Our target was an HPt domain-containing protein from Phycisphaerales: MTYVENYIMDYQPQDILDENIVAELLDVGDAEFLQDLFETYIQDAHEKIDGMTKALATQDANTLGKLAHTFKGASGNIGAIKLSQIAEKLQHMGHQDQLEGVEAVVADLIELYQLVEQAMKVKMQELQ

The starting binder was a nanobody, numbered sequentially along its chain: QVQLAESGGGLVQPGGSLRLSCSASGGIDSFYVVGWYRQAPGKQRELVASIALTERSPTNYADSVKGRFTISRDNVEKRVYLEMNNLKPEDTAVYYCNAIRGISLYWGQGTQVTVSS

A model of the two together, with the target as the first chain:
């Protein structure tokens, strides 16, 4: 039998993408605004996460913390609340130059980010 | 599509040794960081050891395994190993290889390690 993602956590839908925050964004803007926001977030997230994984490999705590800080804010703004919380943990670890165990936190961030990206793509498709 | 494969698990007596191996389709060298995680029944997964695949290949270990486990890379065989010595019943778990490249994270299917009399 296949255990496809051995460490995939059981996230509630609100942990992935908060429906109330997304609804508020749709109320403030329109569907085109939300699509542009999500596309911009995804493009920026790819750059930030790649930067964080490179900083991990080179043990660059300062860069890791700075990228995590920005990623925390962006993720919270689009309703990825749990992802923002994981980024906050990475920000603090990088700021304190405390890299022990940081690999596991980065792994958690990547796993949840992939679920967030998928949820955002489903939402953008629904608005078309 | 990258696939990770673990080998080397099994049943061993306390004080014994095992060597786990991790390989990837297309080779392990392109990854930024490779790690070994373990998960015992009813517990959360924990990082056991990691190695960055940079020139200096720095390593990290969980406190519970320092001095007993060694993570290493083999550039010729393109594998990452976890050499586990002086095994204890507390080390019993499914062990997973994990690799990070860019924005992607990959897991193997896991290999059982059982330390029992």

Every structure and binding outcome here came from computation, and none was measured.

We began with p.Ile100Leu, p.Ile103Asn and p.Ser104Asn in the binder's CDR3. Ile100 had rested on target Thr53 and Ile110, Ile103 on target His46, Ile49 and Asp50, and Ser104 had grazed target Ile110 and Gln114. The predicted annotation was strongly affinity-reducing, so the starting design remained the incumbent, our best so far. The nanobody docked differently, with Leu100 brushing target Glu24 and Leu25, Asn103 against target Ile21, and Asn104 without a stable partner. Losing a hydrophobic side chain may have contributed, but the mutations were not separated.

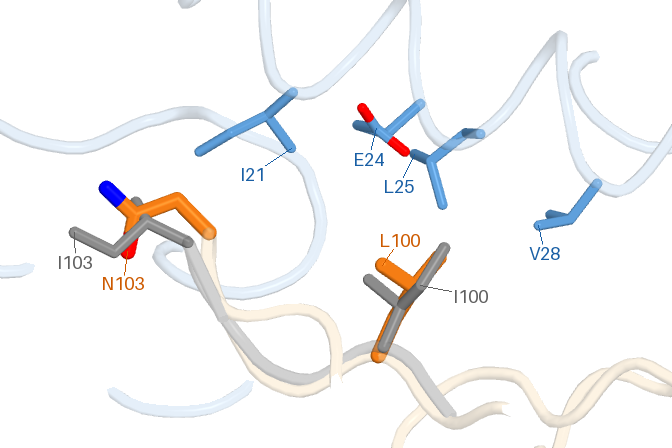
Binder p.Ile103Asn and p.Ile100Leu, superimposed near target Ile21, Glu24 and Leu25, with old side chains gray, new ones orange and target residues blue. In every panel, a dashed line is a polar contact in that particular model; the text counts only contacts that most of the models share.

Next came p.Ser50Arg, p.Ile100Tyr and p.Gly102Asn. Binder Ser50, in CDR2, had hydrogen-bonded to target Glu103, Ile100 had touched target Thr53 and Ile110, and Gly102 had made a backbone hydrogen bond to that threonine. Scored against the target, this variant showed a large loss in predicted affinity. It could not be placed reliably, perhaps because larger side chains crowded the interface.

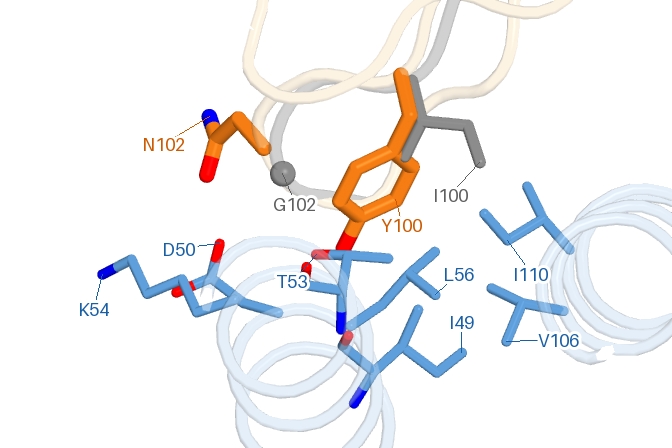
Binder p.Ile100Tyr and p.Gly102Asn, superimposed near target Asp50, Thr53 and Ile110.

The mutation p.Pro58Leu replaced a CDR2 proline that had leaned on target Gln59. The modeled complex suggested much looser binding than the incumbent's. The nanobody shifted, taking Leu58 to target Asp36 and Leu37 and giving up contacts with target Ala57 and Tyr3. Proline restrains the backbone, which may have mattered in this particular sequence.

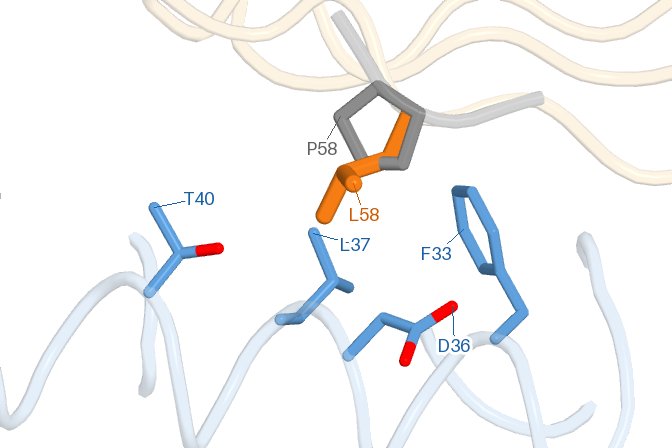
Binder p.Pro58Leu, superimposed near target Asp36 and Leu37.

With p.Ile103Val, the CDR3 side chain lying against target His46, Ile49 and Asp50 became one carbon smaller. Placed in the incumbent, it seemed highly unfavorable to predicted binding. Val103 kept target His46 and Ile49, lost Asp50 and added a backbone hydrogen bond to Gln114, while binder Tyr96 left target Tyr3. These modest changes did not explain so large a drop.

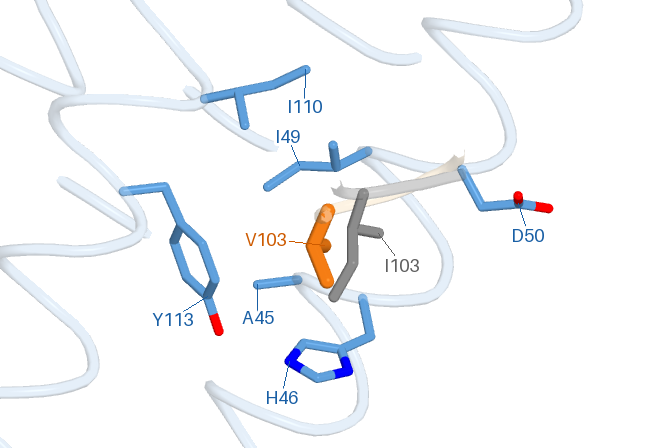
Binder p.Ile103Val beside target His46, Ile49 and Asp50.

Then p.Gly102Asp put an acid where the CDR3 glycine had made its backbone hydrogen bond to target Thr53. The model expected binding to fall steeply. No dependable binding geometry emerged. The loop may have needed glycine's small size or flexibility, or the new charge may have repelled target Asp50.

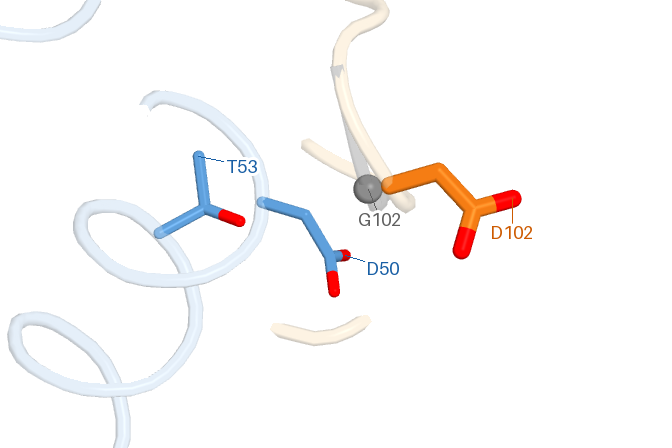
Binder p.Gly102Asp beside target Asp50 and Thr53.

The following variant combined p.Tyr32Trp, p.Ser50His and p.Ile103Tyr. Tyr32, in CDR1, had hydrogen-bonded to target Asp50 and lain across Thr53 and Lys54. Binder Ser50 had bonded to target Glu103, and binder Ile103 had met target His46, Ile49 and Asp50. The computed annotation was sharply affinity-reducing. The complex was too uncertain to interpret, though the added bulk was a plausible cause.

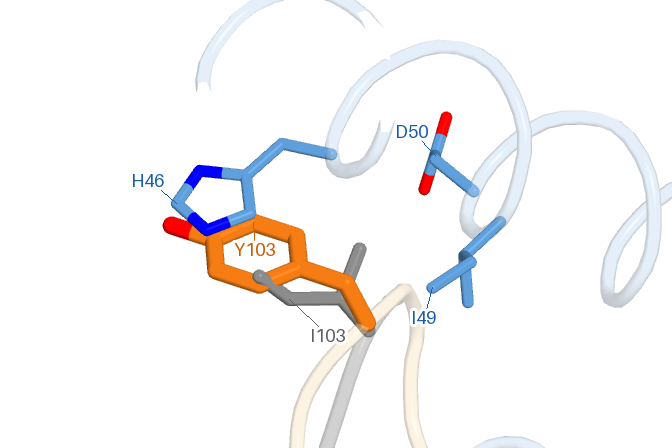
Binder p.Ile103Tyr beside target His46, Ile49 and Asp50.

We then came to p.Arg56Glu together with p.Pro58Leu and p.Ile103Val. Arg56, in CDR2, had lacked a lasting partner, whereas binder Pro58 had touched target Gln59, and Ile103 the target's His46, Ile49 and Asp50. The modeled complex suggested tighter binding, and this variant became the incumbent, carrying all three mutations forward.

Binder Leu58 now lay against target Thr58 and Gln59. Val103 met target His46, Ile49 and Tyr113, with a backbone hydrogen bond to Gln114. Binder Tyr32 added packing against target Asp50, while Thr54 eased off target Ala57. Glu56 found no steady partner. Two of these mutations had fared badly alone, so their effects depended on context. The charge reversal may have acted indirectly, or the leucine and valine may have needed each other; no variant distinguished these possibilities.

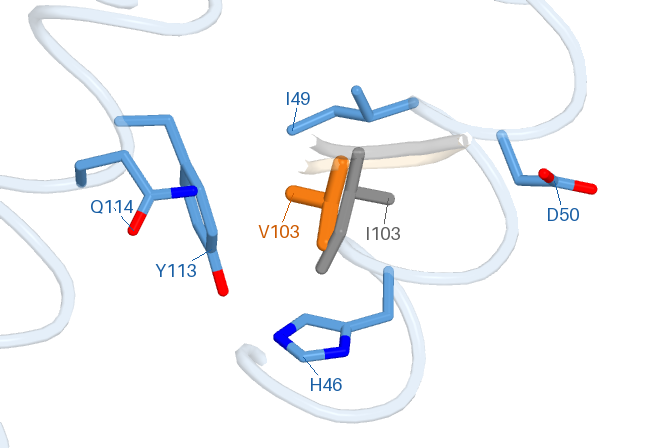
Binder p.Ile103Val beside target His46, Ile49, Tyr113 and Gln114.

In CDR2, p.Thr54Ser removed a methyl group from a residue that had only skimmed target Ala57. In the new incumbent, it seemed unfavorable to modeled binding. Ser54 skimmed the same alanine, and binder Tyr37 gained a hydrogen bond to the backbone of target Glu103, so the contacts left the decline unexplained.

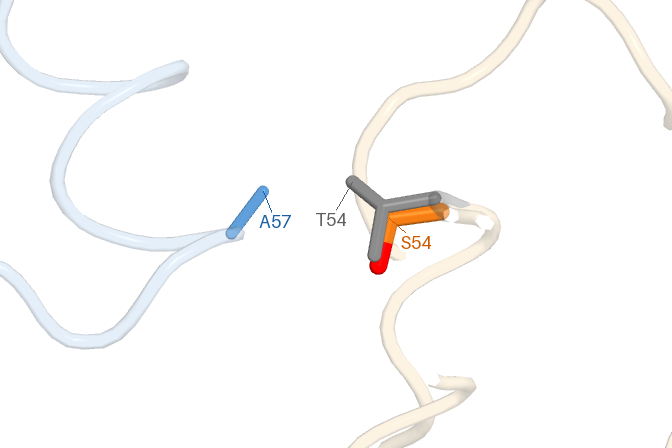
Binder p.Thr54Ser beside target Ala57.

The mutation p.Tyr32Asn replaced the CDR1 ring that had bonded to target Asp50 and covered Asp50, Thr53 and Lys54. The model expected binding to hold roughly level, and the incumbent stayed. Asn32 only brushed target Thr53, Lys54 and Ala57, suggesting that the tyrosine contributed less than its contacts implied.

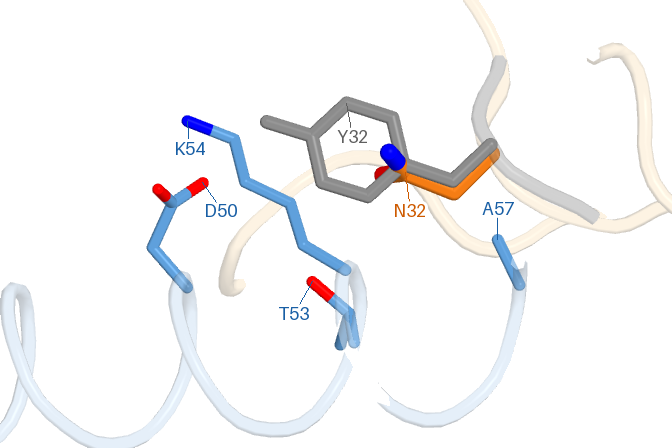
Binder p.Tyr32Asn beside target Asp50, Thr53, Lys54 and Ala57.

Back in CDR3, p.Val103Leu lengthened the residue that had engaged target His46, Ile49, Tyr113 and Gln114. This variant registered a loss in predicted affinity. Leu103 retained only target His46 and Ile49. Elsewhere, binder Val33 gained target Glu103, but Tyr32 lost its packing against target Asp50, and Leu58 left target Thr58. Leucine's different branching may have seated the loop less well.

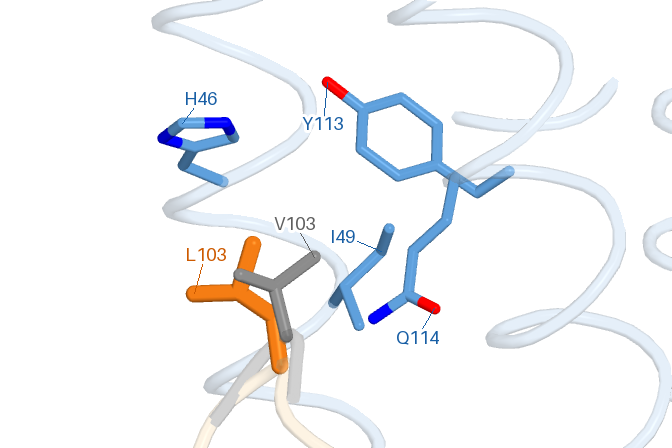
Binder p.Val103Leu beside target His46, Ile49, Tyr113 and Gln114.

With p.Gly35Asp, an acid replaced a CDR1 glycine that had just reached target Glu103. The modeled complex suggested looser binding. Asp35 stayed in marginal contact, and binder Gly102 lost its hydrogen bond to target Thr53, although Arg45 gained a bond and packing with target Tyr3, and Ser50 settled against target Glu103. Repulsion between the neighboring acids was a reasonable guess.

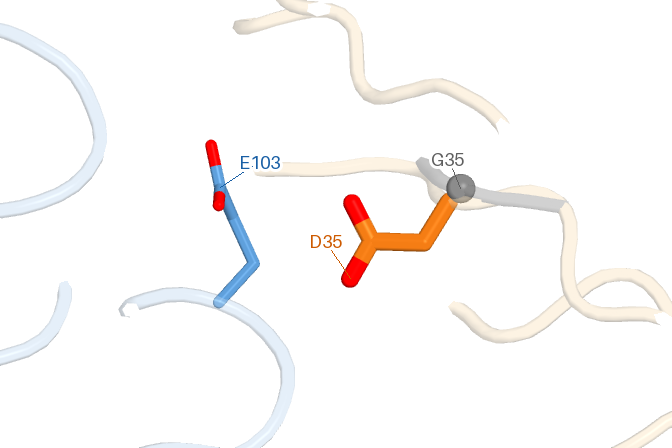
Binder p.Gly35Asp beside target Glu103.

Also in CDR1, p.Ser30Arg changed a residue that had made no consistent contact with the target. It seemed favorable to predicted binding, and this variant became the incumbent. Arg30 had no regular partner either, and binder Ile100 lost its contact with target Ile110. The contacts did not account for the gain, although a positive charge might have offered long-range attraction to this acidic target.

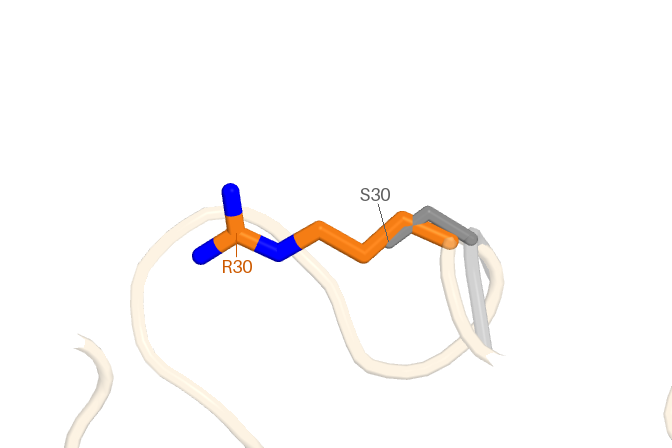
Binder p.Ser30Arg, with no target residue near enough to draw.

Next were p.Val33Leu, p.Arg101Lys and p.Leu105Phe. Val33, in CDR1, had rested on target Leu56 and Ala57. In CDR3, Arg101 had grazed target Asp50 and Thr53, and Leu105 had nestled against target Ala107, Ile110 and Glu111. For this combination, the model expected binding to fall. All those contacts persisted, and Leu33 also reached target Glu103. The larger hydrophobic residues may have fitted less comfortably, but no single mutation could be blamed.

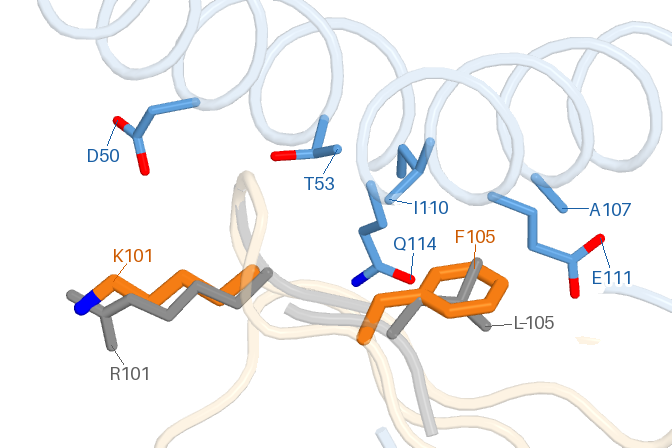
Binder p.Leu105Phe and p.Arg101Lys beside target Asp50, Thr53, Ala107, Ile110 and Glu111.

The mutation p.Val103Lys introduced a charge where the binder's valine had met target His46, Ile49 and Tyr113 and bonded to Gln114. Its predicted annotation was strongly affinity-reducing. The nanobody took up another position, with Lys103 against target Ile21 and Ile81. A long, charged side chain probably suited the original, largely hydrophobic patch poorly.

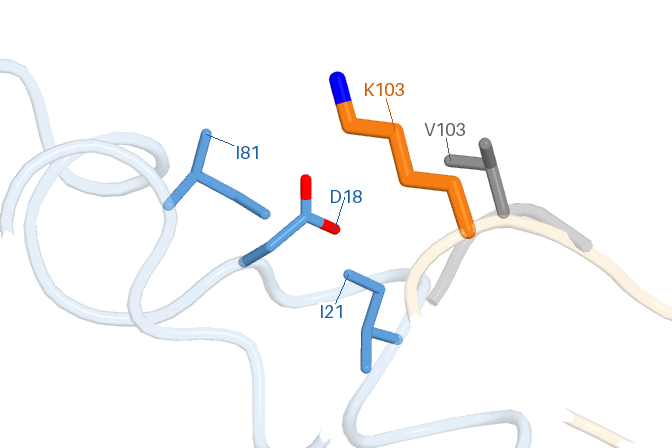
Binder p.Val103Lys, superimposed near target Asp18, Ile21 and Ile81.

Another CDR3 variant joined p.Ile100Tyr, p.Val103Tyr and p.Leu105Arg. Ile100 had touched target Thr53, Val103 the patch around target Ile49 and Tyr113, and Leu105 target Ala107, Ile110 and Glu111. Scored against the target, it showed a loss in computed affinity. The binder relocated: Tyr100 met target Glu24 and Leu25, Tyr103 bonded to target Asp18 and lay against Ile21, and Arg105 formed salt bridges with target Glu24 and Asp27. These pairings apparently did not repay the loss of the original hydrophobic fit.

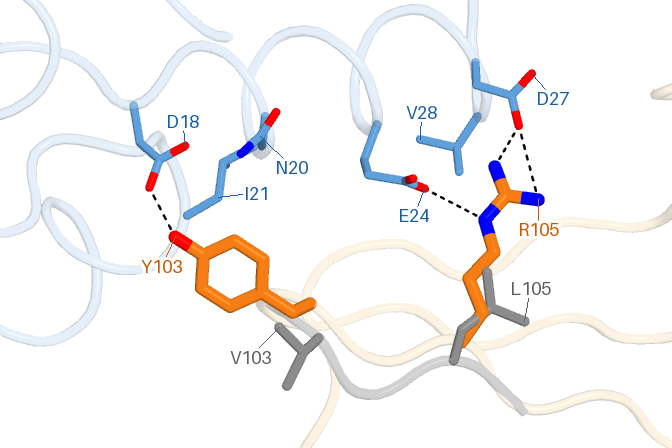
Binder p.Val103Tyr and p.Leu105Arg, superimposed near target Asp18, Ile21, Glu24 and Asp27.

Then came p.Tyr32Gln, p.Leu58Phe and p.Leu105Ile. Binder Tyr32 had engaged target Asp50, Thr53 and Lys54, Leu58 target Thr58 and Gln59, and Leu105 target Ala107, Ile110 and Glu111. The modeled complex suggested weaker binding than the incumbent's. Gln32 hydrogen-bonded to target Thr53, while Phe58 and Ile105 kept their predecessors' partners. Despite added packing elsewhere, binder Gly102 lost its bond to target Thr53 and Val103 left target Tyr113, so a disturbed CDR3 may have been the cost.

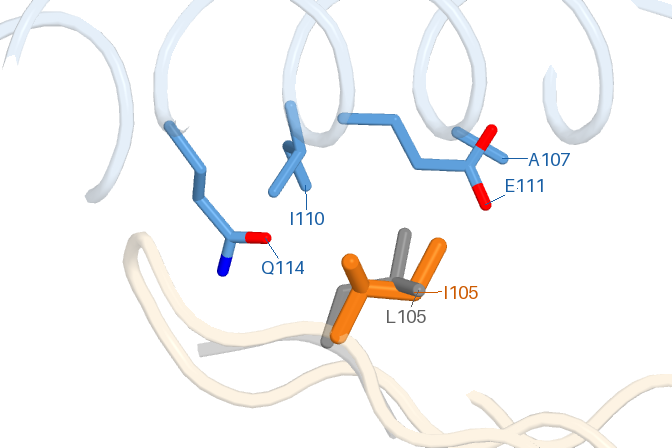
Binder p.Leu105Ile beside target Ala107, Ile110 and Glu111.

We moved on to p.Tyr32Arg, p.Ile100Ser and p.Leu105Ile. The binder's Tyr32 had covered target Asp50, Thr53 and Lys54, its Ile100 had shared that threonine, and its Leu105 had met target Ala107, Ile110 and Glu111. Together, the mutations seemed very unfavorable to predicted binding. No trustworthy arrangement was found. Losing hydrophobic bulk at binder position 100 was one possible cause, never tested alone.

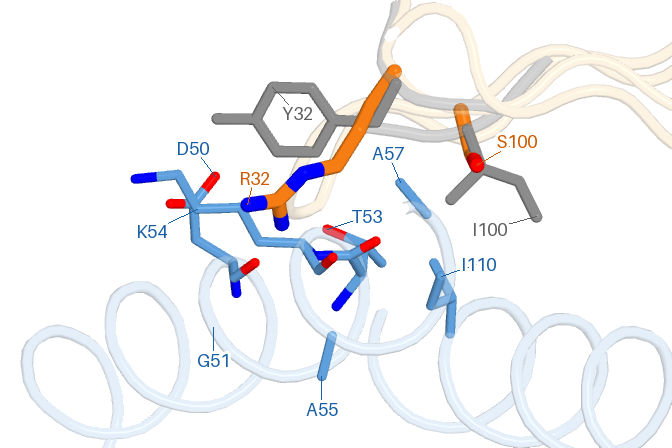
Binder p.Tyr32Arg and p.Ile100Ser, superimposed near target Asp50, Thr53, Lys54 and Ile110.

With p.Ser50Ile, a branched hydrocarbon replaced the CDR2 serine that had hydrogen-bonded to target Glu103. The model expected binding to fall sharply. Ile50 pressed against the glutamate without bonding to it, the nanobody shifted, and binder Trp107 came away from target Tyr3. The site probably favored a small hydrogen-bond donor, consistent with the earlier variants carrying arginine or histidine there.

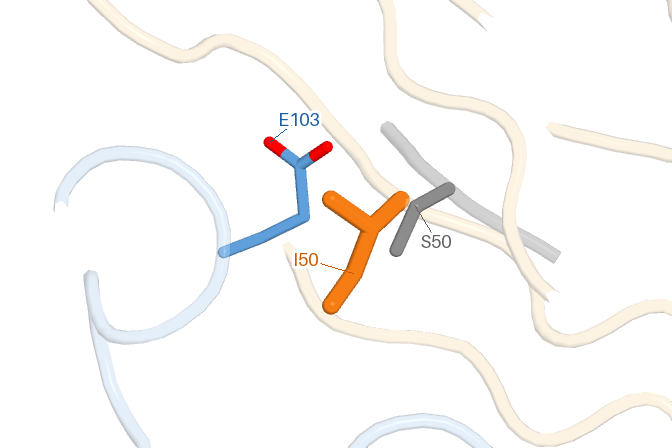
Binder p.Ser50Ile beside target Glu103.

The best design therefore carried p.Ser30Arg, p.Arg56Glu, p.Pro58Leu and p.Ile103Val. It had a confidently modeled interface and was predicted to bind far better than the starting nanobody. Its sequence was: QVQLAESGGGLVQPGGSLRLSCSASGGIDRFYVVGWYRQAPGKQRELVASIALTEESLTNYADSVKGRFTISRDNVEKRVYLEMNNLKPEDTAVYYCNAIRGVSLYWGQGTQVTVSS

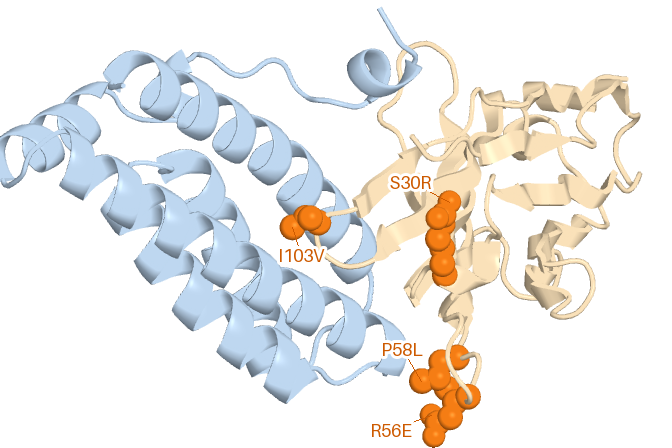
The whole final complex, with the target pale blue, the binder pale orange and the side chains that differ from the start as orange spheres.

So what did this target want from a binder? In CDR3, the predictions favored compact aliphatic side chains against the target's helices: Ile100 on target Thr53, Val103 on target His46, Ile49 and Tyr113, and Leu105 on target Ala107, Ile110 and Glu111. Backbone hydrogen bonds linked binder Gly102 to target Thr53 and Val103 to target Gln114. Outside that loop, they favored a small, polar Ser50 facing target Glu103, and retained Val33 against target Leu56 and Ala57. Binder Tyr32 could give way to asparagine at little predicted cost.

The binder's framework also carried part of the modeled interface, though it was never varied. Arg45 formed salt bridges with target Asp108 and Glu111, and Trp107 bonded to target Glu111 while covering Tyr3, Val4 and Tyr7. Away from direct contact, arginine was preferred to serine at binder position 30, and the binder's Leu58 and Val103 were favored only as a set with Glu56.

The predictions argued against acids at binder positions 35 and 102, bulk at 50, leucine or lysine at 103, and trimming Thr54 to serine. Every variant that altered binder position 100 or 105 also fared worse, although always alongside other mutations, so the case for keeping isoleucine and leucine there was less direct.